Engineer: The target is the SUF system NifU family Fe-S cluster assembly protein from Spirochaetales.

Target sequence: MTIEDELYREIILDNYKSKKNRGTLENATLKSEGANPSCGDELELFVELDGKTIKRATYEGAGCSICCASANMLCDAVSGRDLDEVRDVLRRFKAMLLEGGDADFPDELSDLEAMEGVKQYPVRIKCALLSWSTLELMLRKNEDAPQPGAQ

Starting minibinder: PSEEELERYVRENFPELDFGDPGYSEEGRRLAMEFFYYAYRDRERAREILEELRRKGYKGLANQARYFLESQ

Modelled complex:
Amino acid sequence: MTIEDELYREIILDNYKSKKNRGTLENATLKSEGANPSCGDELELFVELDGKTIKRATYEGAGCSICCASANMLCDAVSGRDLDEVRDVLRRFKAMLLEGGDADFPDELSDLEAMEGVKQYPVRIKCALLSWSTLELMLRKNEDAPQPGAQ
Amino acid sequence: PSEEELERYVRENFPELDFGDPGYSEEGRRLAMEFFYYAYRDRERAREILEELRRKGYKGLANQARYFLESQ
């Protein structure tokens, strides 16, 4: 076990234990659920979307430390960002885990790099991706919803 | 059964499960392995263990056990 491996483990545990982004969101405009039964992961994701900006994201759930840590990281990564930026982060995170992409994120998102090591445990990749897949589904549903004419 | 027996049984019969998650307590991990040990041996005992996992607040492990029972 290297010093780098221990640092990534600590980052994951800190995000797992964090209560910063845990809870329902009273002003949520979008809500989606996800599950990964093999690891016992259950997730609800709450998003307050204002125009094309995510004002805040929170989650509730139970599961392994990887799933919960990833959900906390996701909420930090998307809160206060517009959807184009959010989709870029989502694409880069998935590429890091699934396609050999670089673990290279801005300093404020550098915690995401700790998840690169999850690639060594294929079962855990689903845990790391659950919240991000839930977000992707949420945003896709929002795009497909009939839009009332508001002028 | 001893912890070594539980670990061997789970490794041999449920190789897709990984109870080495750093967020699991020793008690929760042992109870979860006992759940899977009894799942095909004594369903009533397995359900009692599921309830103990739930009561002690090991929610992720309890979910894993519940989902397994639901899939059977």

Analyst: Every structure and outcome here comes from prediction, with no measured affinity behind it.

Engineer: What happens with the binder replacements P15A and Y67S?

Analyst: The calculation disfavors them. Binder loop residue Pro15 has no steady target contact, but Tyr67, on helix 4, rests against target Pro37, Gly40 and Glu42 and hydrogen-bonds to Glu42. Serine is probably too short to do the same, though the variant cannot be placed reliably.

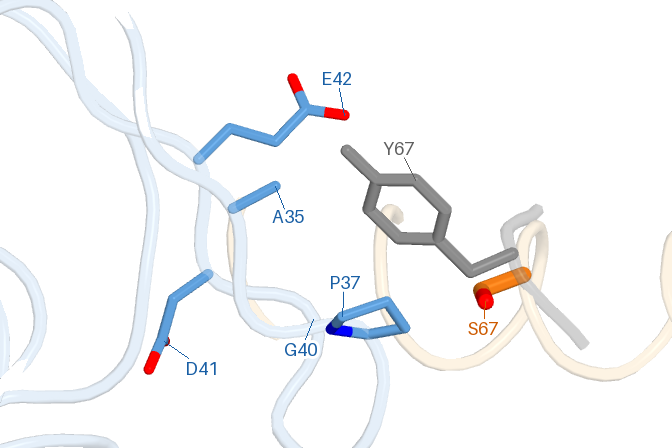
Y67S, with the old side chain gray, the new one orange, and target residues including Pro37 and Glu42 blue. Each close-up shows one of several predicted models, with close polar atoms joined by dashes; the text counts only contacts that most of the models share.

Engineer: And G23P with R66K?

Analyst: This pair is predicted to destabilize the complex, and its arrangement is uncertain. Binder Gly23 grazes target Leu13, Tyr16 and Ser65, while Arg66 forms a salt bridge with target Glu42. Proline may strain the loop, and lysine keeps the charge but shortens its reach.

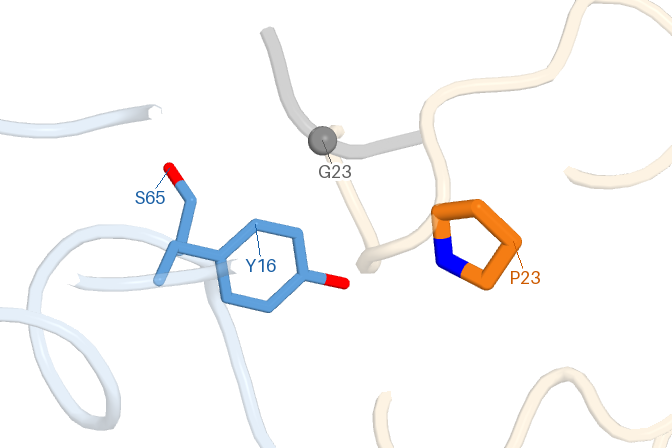
G23P overlaid on the parent's pose, near target Tyr16 and Ser65.

Engineer: How about Y24F and Y67L?

Analyst: They are disfavored, with no dependable placement. Binder Tyr24 lies against target Cys64, a contact phenylalanine could plausibly keep. Leucine at 67 offers neither a ring for target Pro37 nor a hydroxyl for Glu42.

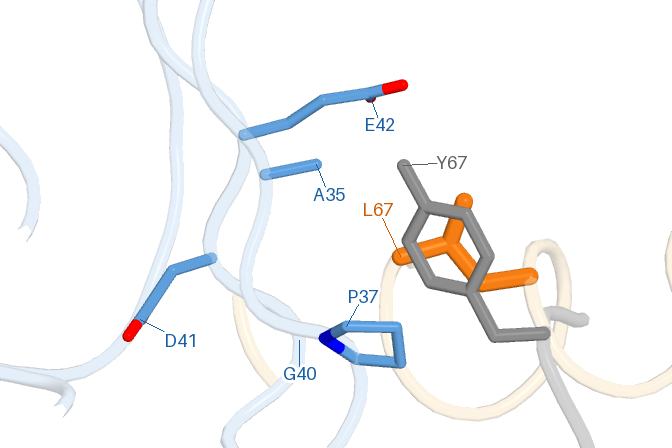
Y67L beside target Pro37, Gly40 and Glu42.

Engineer: What about G23E with Q64R?

Analyst: The prediction is a less stable complex. Binder Gln64 touches target Ser38 and Cys39 and hydrogen-bonds to the Ser38 backbone. The new contacts are unresolved, but either larger, charged side chain might crowd the interface.

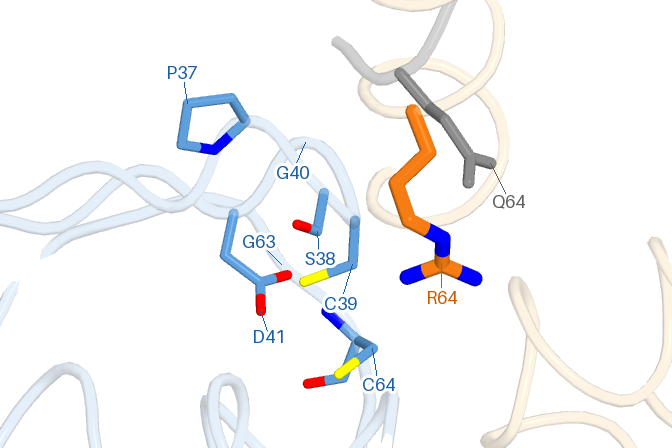
Q64R beside target Ser38 and Cys39.

Engineer: D18N and Y67D?

Analyst: That variant is disfavored and has no trustworthy pose. Binder Asp18 meets target Arg124 through packing, a salt bridge and a backbone hydrogen bond. Asparagine removes its charge, while aspartate at 67 gives up the ring and may repel target Glu42.

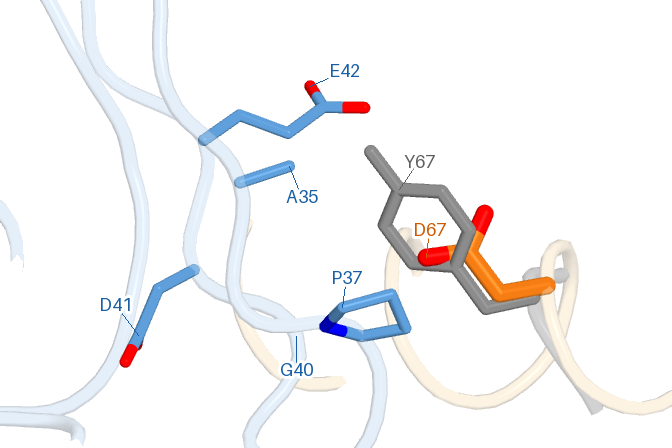
Y67D overlaid on the parent's pose, near target Pro37 and Glu42.

Engineer: What if D18W accompanies Y67L?

Analyst: Destabilization is predicted, without a clear binding geometry. Tryptophan may be too bulky beside target Arg124, but binder Tyr67 is also gone, so the effects cannot be separated.

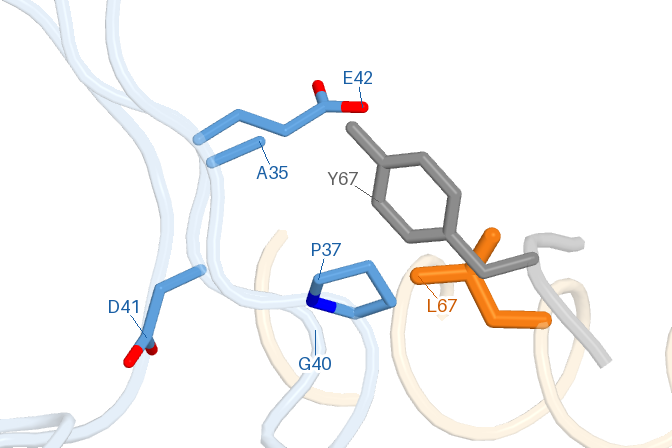
Y67L with target Pro37, Gly40 and Glu42.

Engineer: And N63L with Y67L?

Analyst: The calculation disfavors this pair and leaves its position unsettled. Binder Asn63 hydrogen-bonds to target Glu42 and the Gly40 backbone. Leucine side chains cannot form such bonds, so they probably suit this polar target strand poorly.

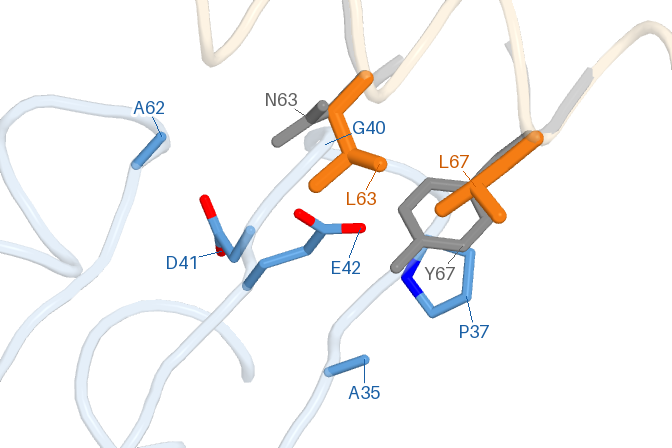
N63L and Y67L overlaid on the parent's pose, near target Gly40 and Glu42.

Engineer: How do L17F and P22L fare?

Analyst: They are predicted to destabilize the complex. In the binder loop, Leu17 brushes target Ser38 and Pro22 sits against target Leu13. Losing proline's rigidity might loosen that fit, though there is no reliable structure to check.

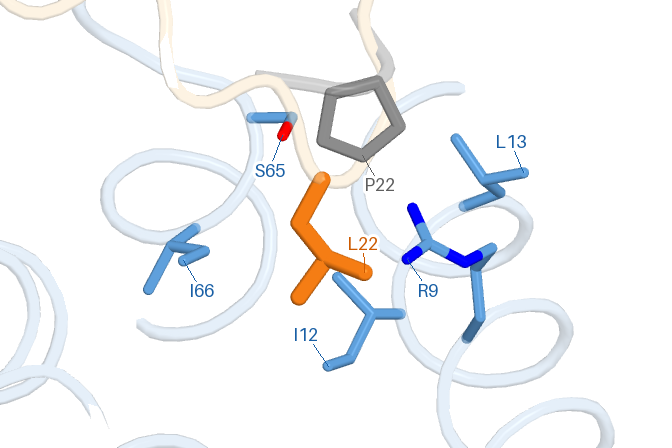
P22L near target Leu13, Ser65 and Ile66.

Engineer: What about L17Y and G60Q?

Analyst: This variant is favored and becomes the parent. Binder Tyr17, like leucine, only brushes target Ser38. On helix 4, Gly60 scarcely reaches the target, whereas Gln60 hydrogen-bonds to the backbone of target Cys39 and nestles against Gly40, Ala62, Gly63 and Cys64. Filling that space with a polar side chain plausibly helps, though neither replacement is tested alone. Binder Asp21, Gln64 and Tyr67 each give up some packing.

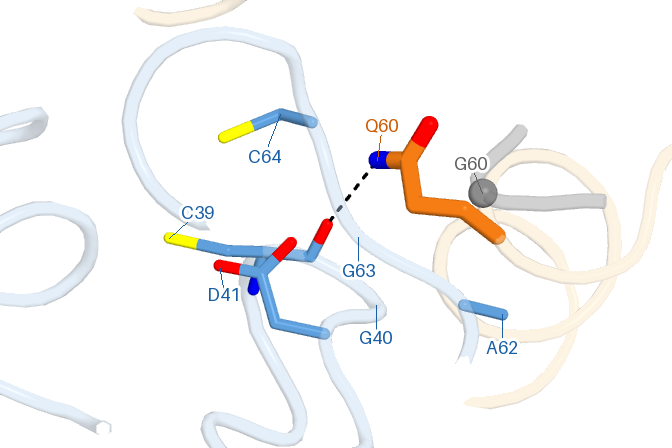
G60Q among target Cys39, Gly40, Gly63 and Cys64.

Engineer: From that parent, Y17W and Q64Y?

Analyst: They are strongly disfavored, with no credible placement. Binder Tyr17 lightly touches target Ser38, and Gln64 leans on target Cys39. Larger rings may not fit against this target helix.

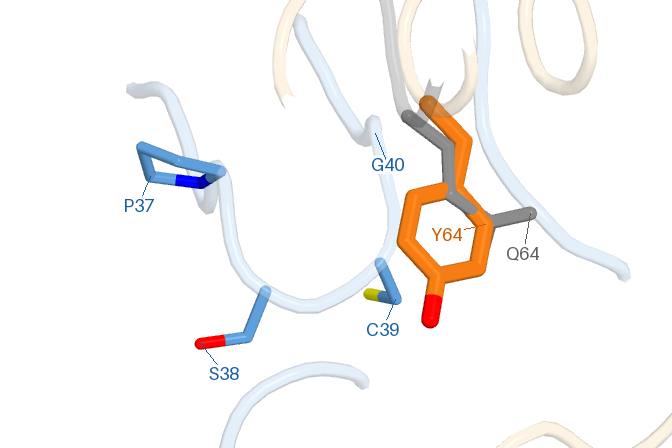
Q64Y beside target Ser38 and Cys39.

Engineer: P22H with Y67F?

Analyst: A large destabilization is predicted, and the geometry is uncertain. Binder Pro22 now contacts target Tyr8 and Leu13, a largely nonpolar patch that histidine may suit poorly. Binder Tyr67 meets target Pro37 and Ser38 without a hydrogen bond in this parent, so the contacts show no obvious cost to removing its hydroxyl.

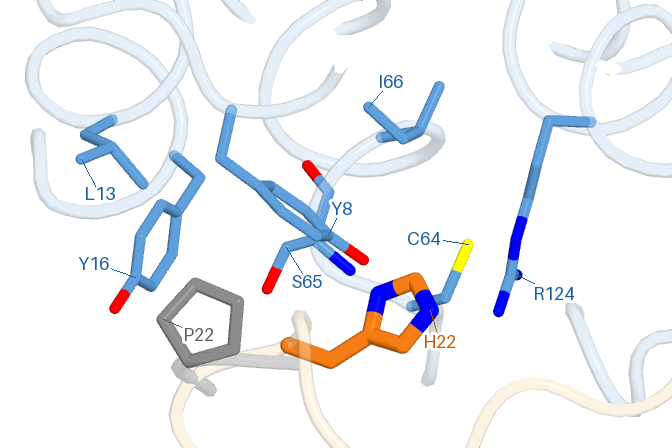
P22H overlaid on the parent's pose, near target Tyr8 and Leu13.

Engineer: What do D21S and Q64A do?

Analyst: The calculation heavily disfavors them. Binder Asp21 hydrogen-bonds to both the backbone and side chain of target Ser65, which a lone serine hydroxyl probably cannot match. Alanine at 64 also offers less surface to target Cys39. The variant's own contacts are undetermined.

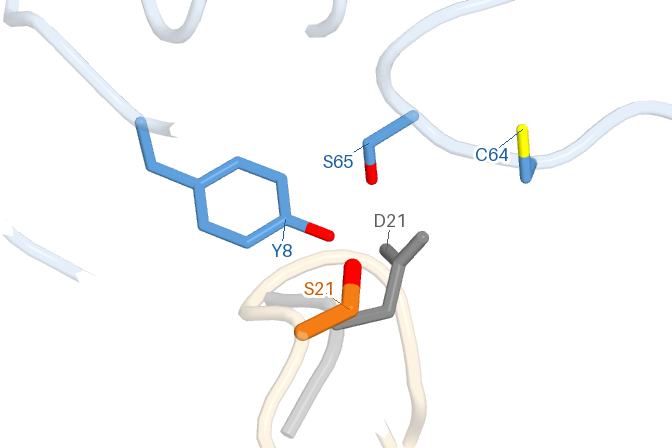
D21S overlaid on the parent's pose, near target Cys64 and Ser65.

Engineer: And D18E with Y24K?

Analyst: These are predicted to destabilize the complex greatly, leaving no reliable pose. Binder Asp18 hydrogen-bonds to target Tyr8 and pairs with Arg124, while binder Tyr24 only grazes target Cys64. Glutamate preserves the charge, so its extra length or the new lysine may disturb the loop.

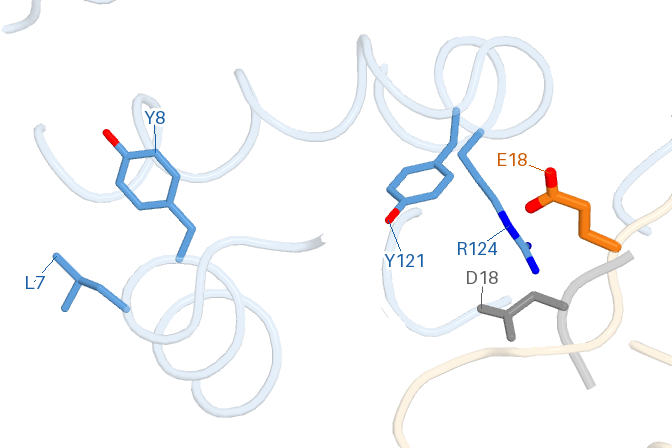
D18E near target Tyr8 and Arg124.

Engineer: How about D18K and N63E?

Analyst: The pair is sharply disfavored and cannot be positioned with confidence. Lysine would bring positive charge toward target Arg124. Glutamate replaces the binder amide that bonds to the target Gly40 backbone, close to acidic Glu42. Repulsion is plausible at either site.

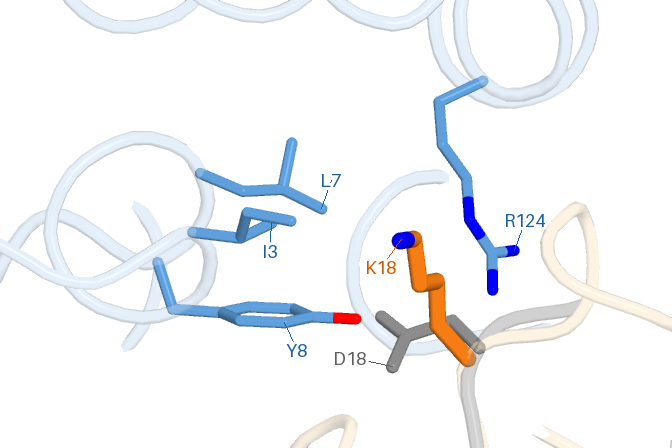
D18K overlaid on the parent's pose, near target Tyr8 and Arg124.

Engineer: Q60M with Q64N?

Analyst: The complex is predicted to be much less stable, with an unclear arrangement. Methionine lacks the amide that binder Gln60 presents to the target Cys39 backbone, and asparagine at 64 may fall short of that same cysteine.

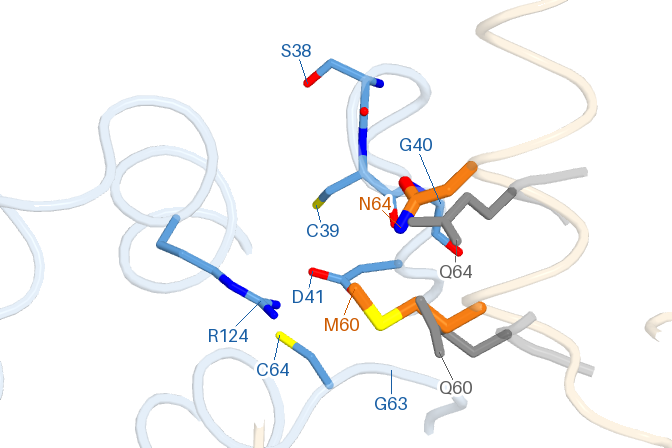
Q60M and Q64N around target Cys39 and Gly40.

Engineer: What about R54K and K59W?

Analyst: The calculation favors them, and both carry forward. Binder position 54, on helix 3, has no steady target contact either way, and Trp59 touches target Ala62 less than lysine does. Elsewhere, binder Asn63 gains packing against target Glu42, and Tyr67 regains its Glu42 hydrogen bond and Gly40 contact, while binder Gln60 loses its packing against target Gly40. Helix 4 may settle differently, but the replaced residues' own contacts do not explain the gain.

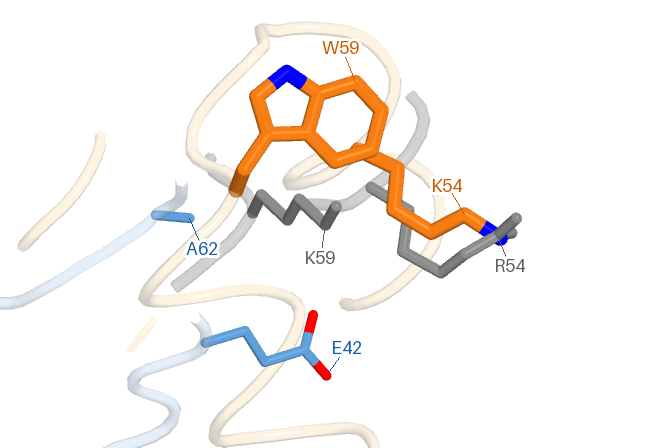
K59W and R54K, with target Glu42 and Ala62.

Engineer: On that parent, Y17W and D21F?

Analyst: They are strongly disfavored, with no dependable structure. Binder Tyr17 only skims target Ser38 and Arg124. Phenylalanine at 21 cannot reproduce aspartate's hydrogen bonds to target Ser65, a likely cost, although tryptophan may contribute.

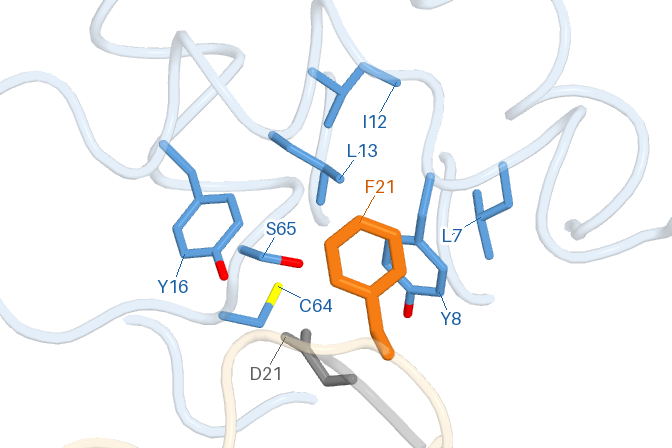
D21F overlaid on the parent's pose, near target Tyr8 and Ser65.

Engineer: And D18P with L61P?

Analyst: This variant is predicted to stabilize the complex greatly and becomes the parent. Binder position 18 trades its hydrogen bond to target Tyr8 and salt bridge with Arg124 for proline packing against Cys39 and Arg124. Binder Asp21 takes over the salt bridge and contacts target Cys64, while binder Tyr17 settles onto target Ser38. Binder Asn63 loses a hydrogen bond to target Glu42, and Tyr67 its packing against target Gly40.

Pro18 may hold the loop in a useful shape. Binder position 61 has no steady target contact before or after, but proline there could reshape helix 4, so the credit belongs to the pair.

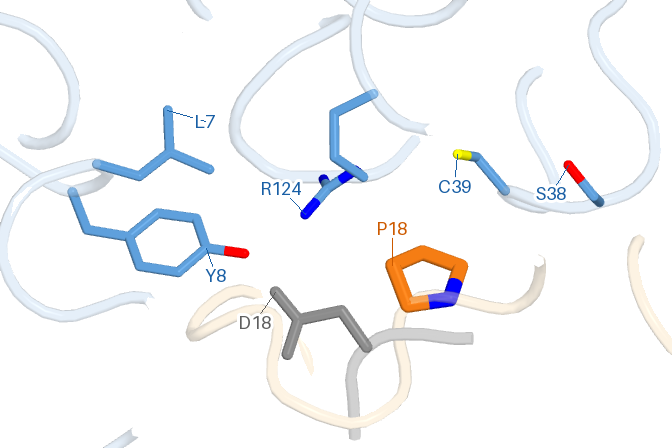
D18P near target Tyr8, Cys39 and Arg124.

Engineer: What happens with Q64D and Y67N?

Analyst: They are disfavored by a wide margin, and the binder adopts a different pose. Its Asp64 forms a salt bridge with target Arg124, and its Asn67 bonds to the target Ser38 backbone. These apparently fail to make up for Gln64's contacts with target Ser38, Cys39 and Gly40, and Tyr67's with target Pro37 and Glu42.

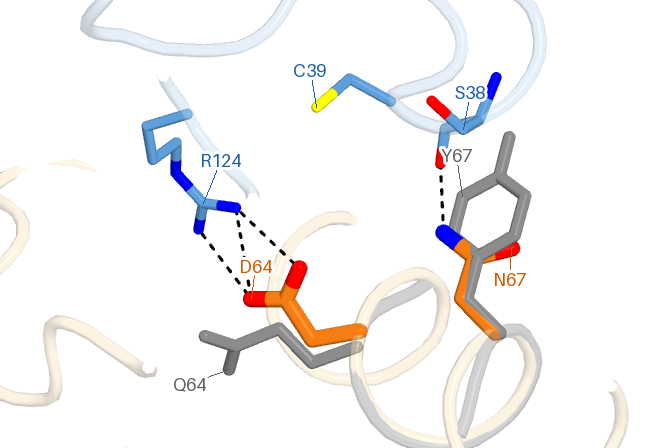
Q64D and Y67N, with the parent laid onto the new pose, near target Ser38, Cys39 and Arg124.

Engineer: Which design comes out best overall?

Analyst: The one carrying L17Y, D18P, R54K, K59W, G60Q and L61P. The calculation strongly favors it over the start and models its interface with confidence.

Final sequence: PSEEELERYVRENFPEYPFGDPGYSEEGRRLAMEFFYYAYRDRERAREILEELKRKGYWQPANQARYFLESQ

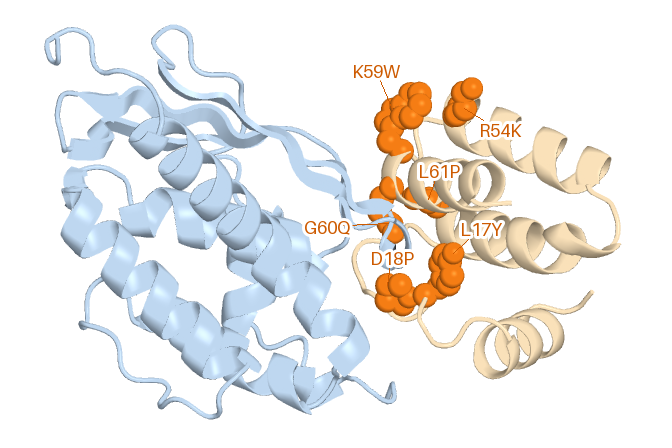
The final complex, with the target pale blue, the binder pale orange and side chains that differ from the start as orange spheres.

Engineer: What does this target want from a binder?

Analyst: In the binder loop, the predictions favor compact prolines at 18, against target Cys39 and Arg124, and at 22, against target Tyr8, Leu13 and Ser65. Aspartate at 21 serves both target Ser65 and Arg124. Binder Tyr17 covers target Ser38, and the binder Gly23 backbone bonds to target Tyr16.

On helix 4, they favor amides that can reach the target backbone: Gln60 for target Cys39, Asn63 for target Gly40 and Gln64 for target Ser38. Binder Arg66 and Tyr67 offer a positive charge and a hydroxyl to target Glu42, with the ring against target Pro37.

They disfavor variants that replace those amides, Asp21, Pro22 or Tyr67, enlarge Gly23, or bring like charges near target Glu42 or Arg124. Because the replacements all come in pairs, each single-position preference remains an inference.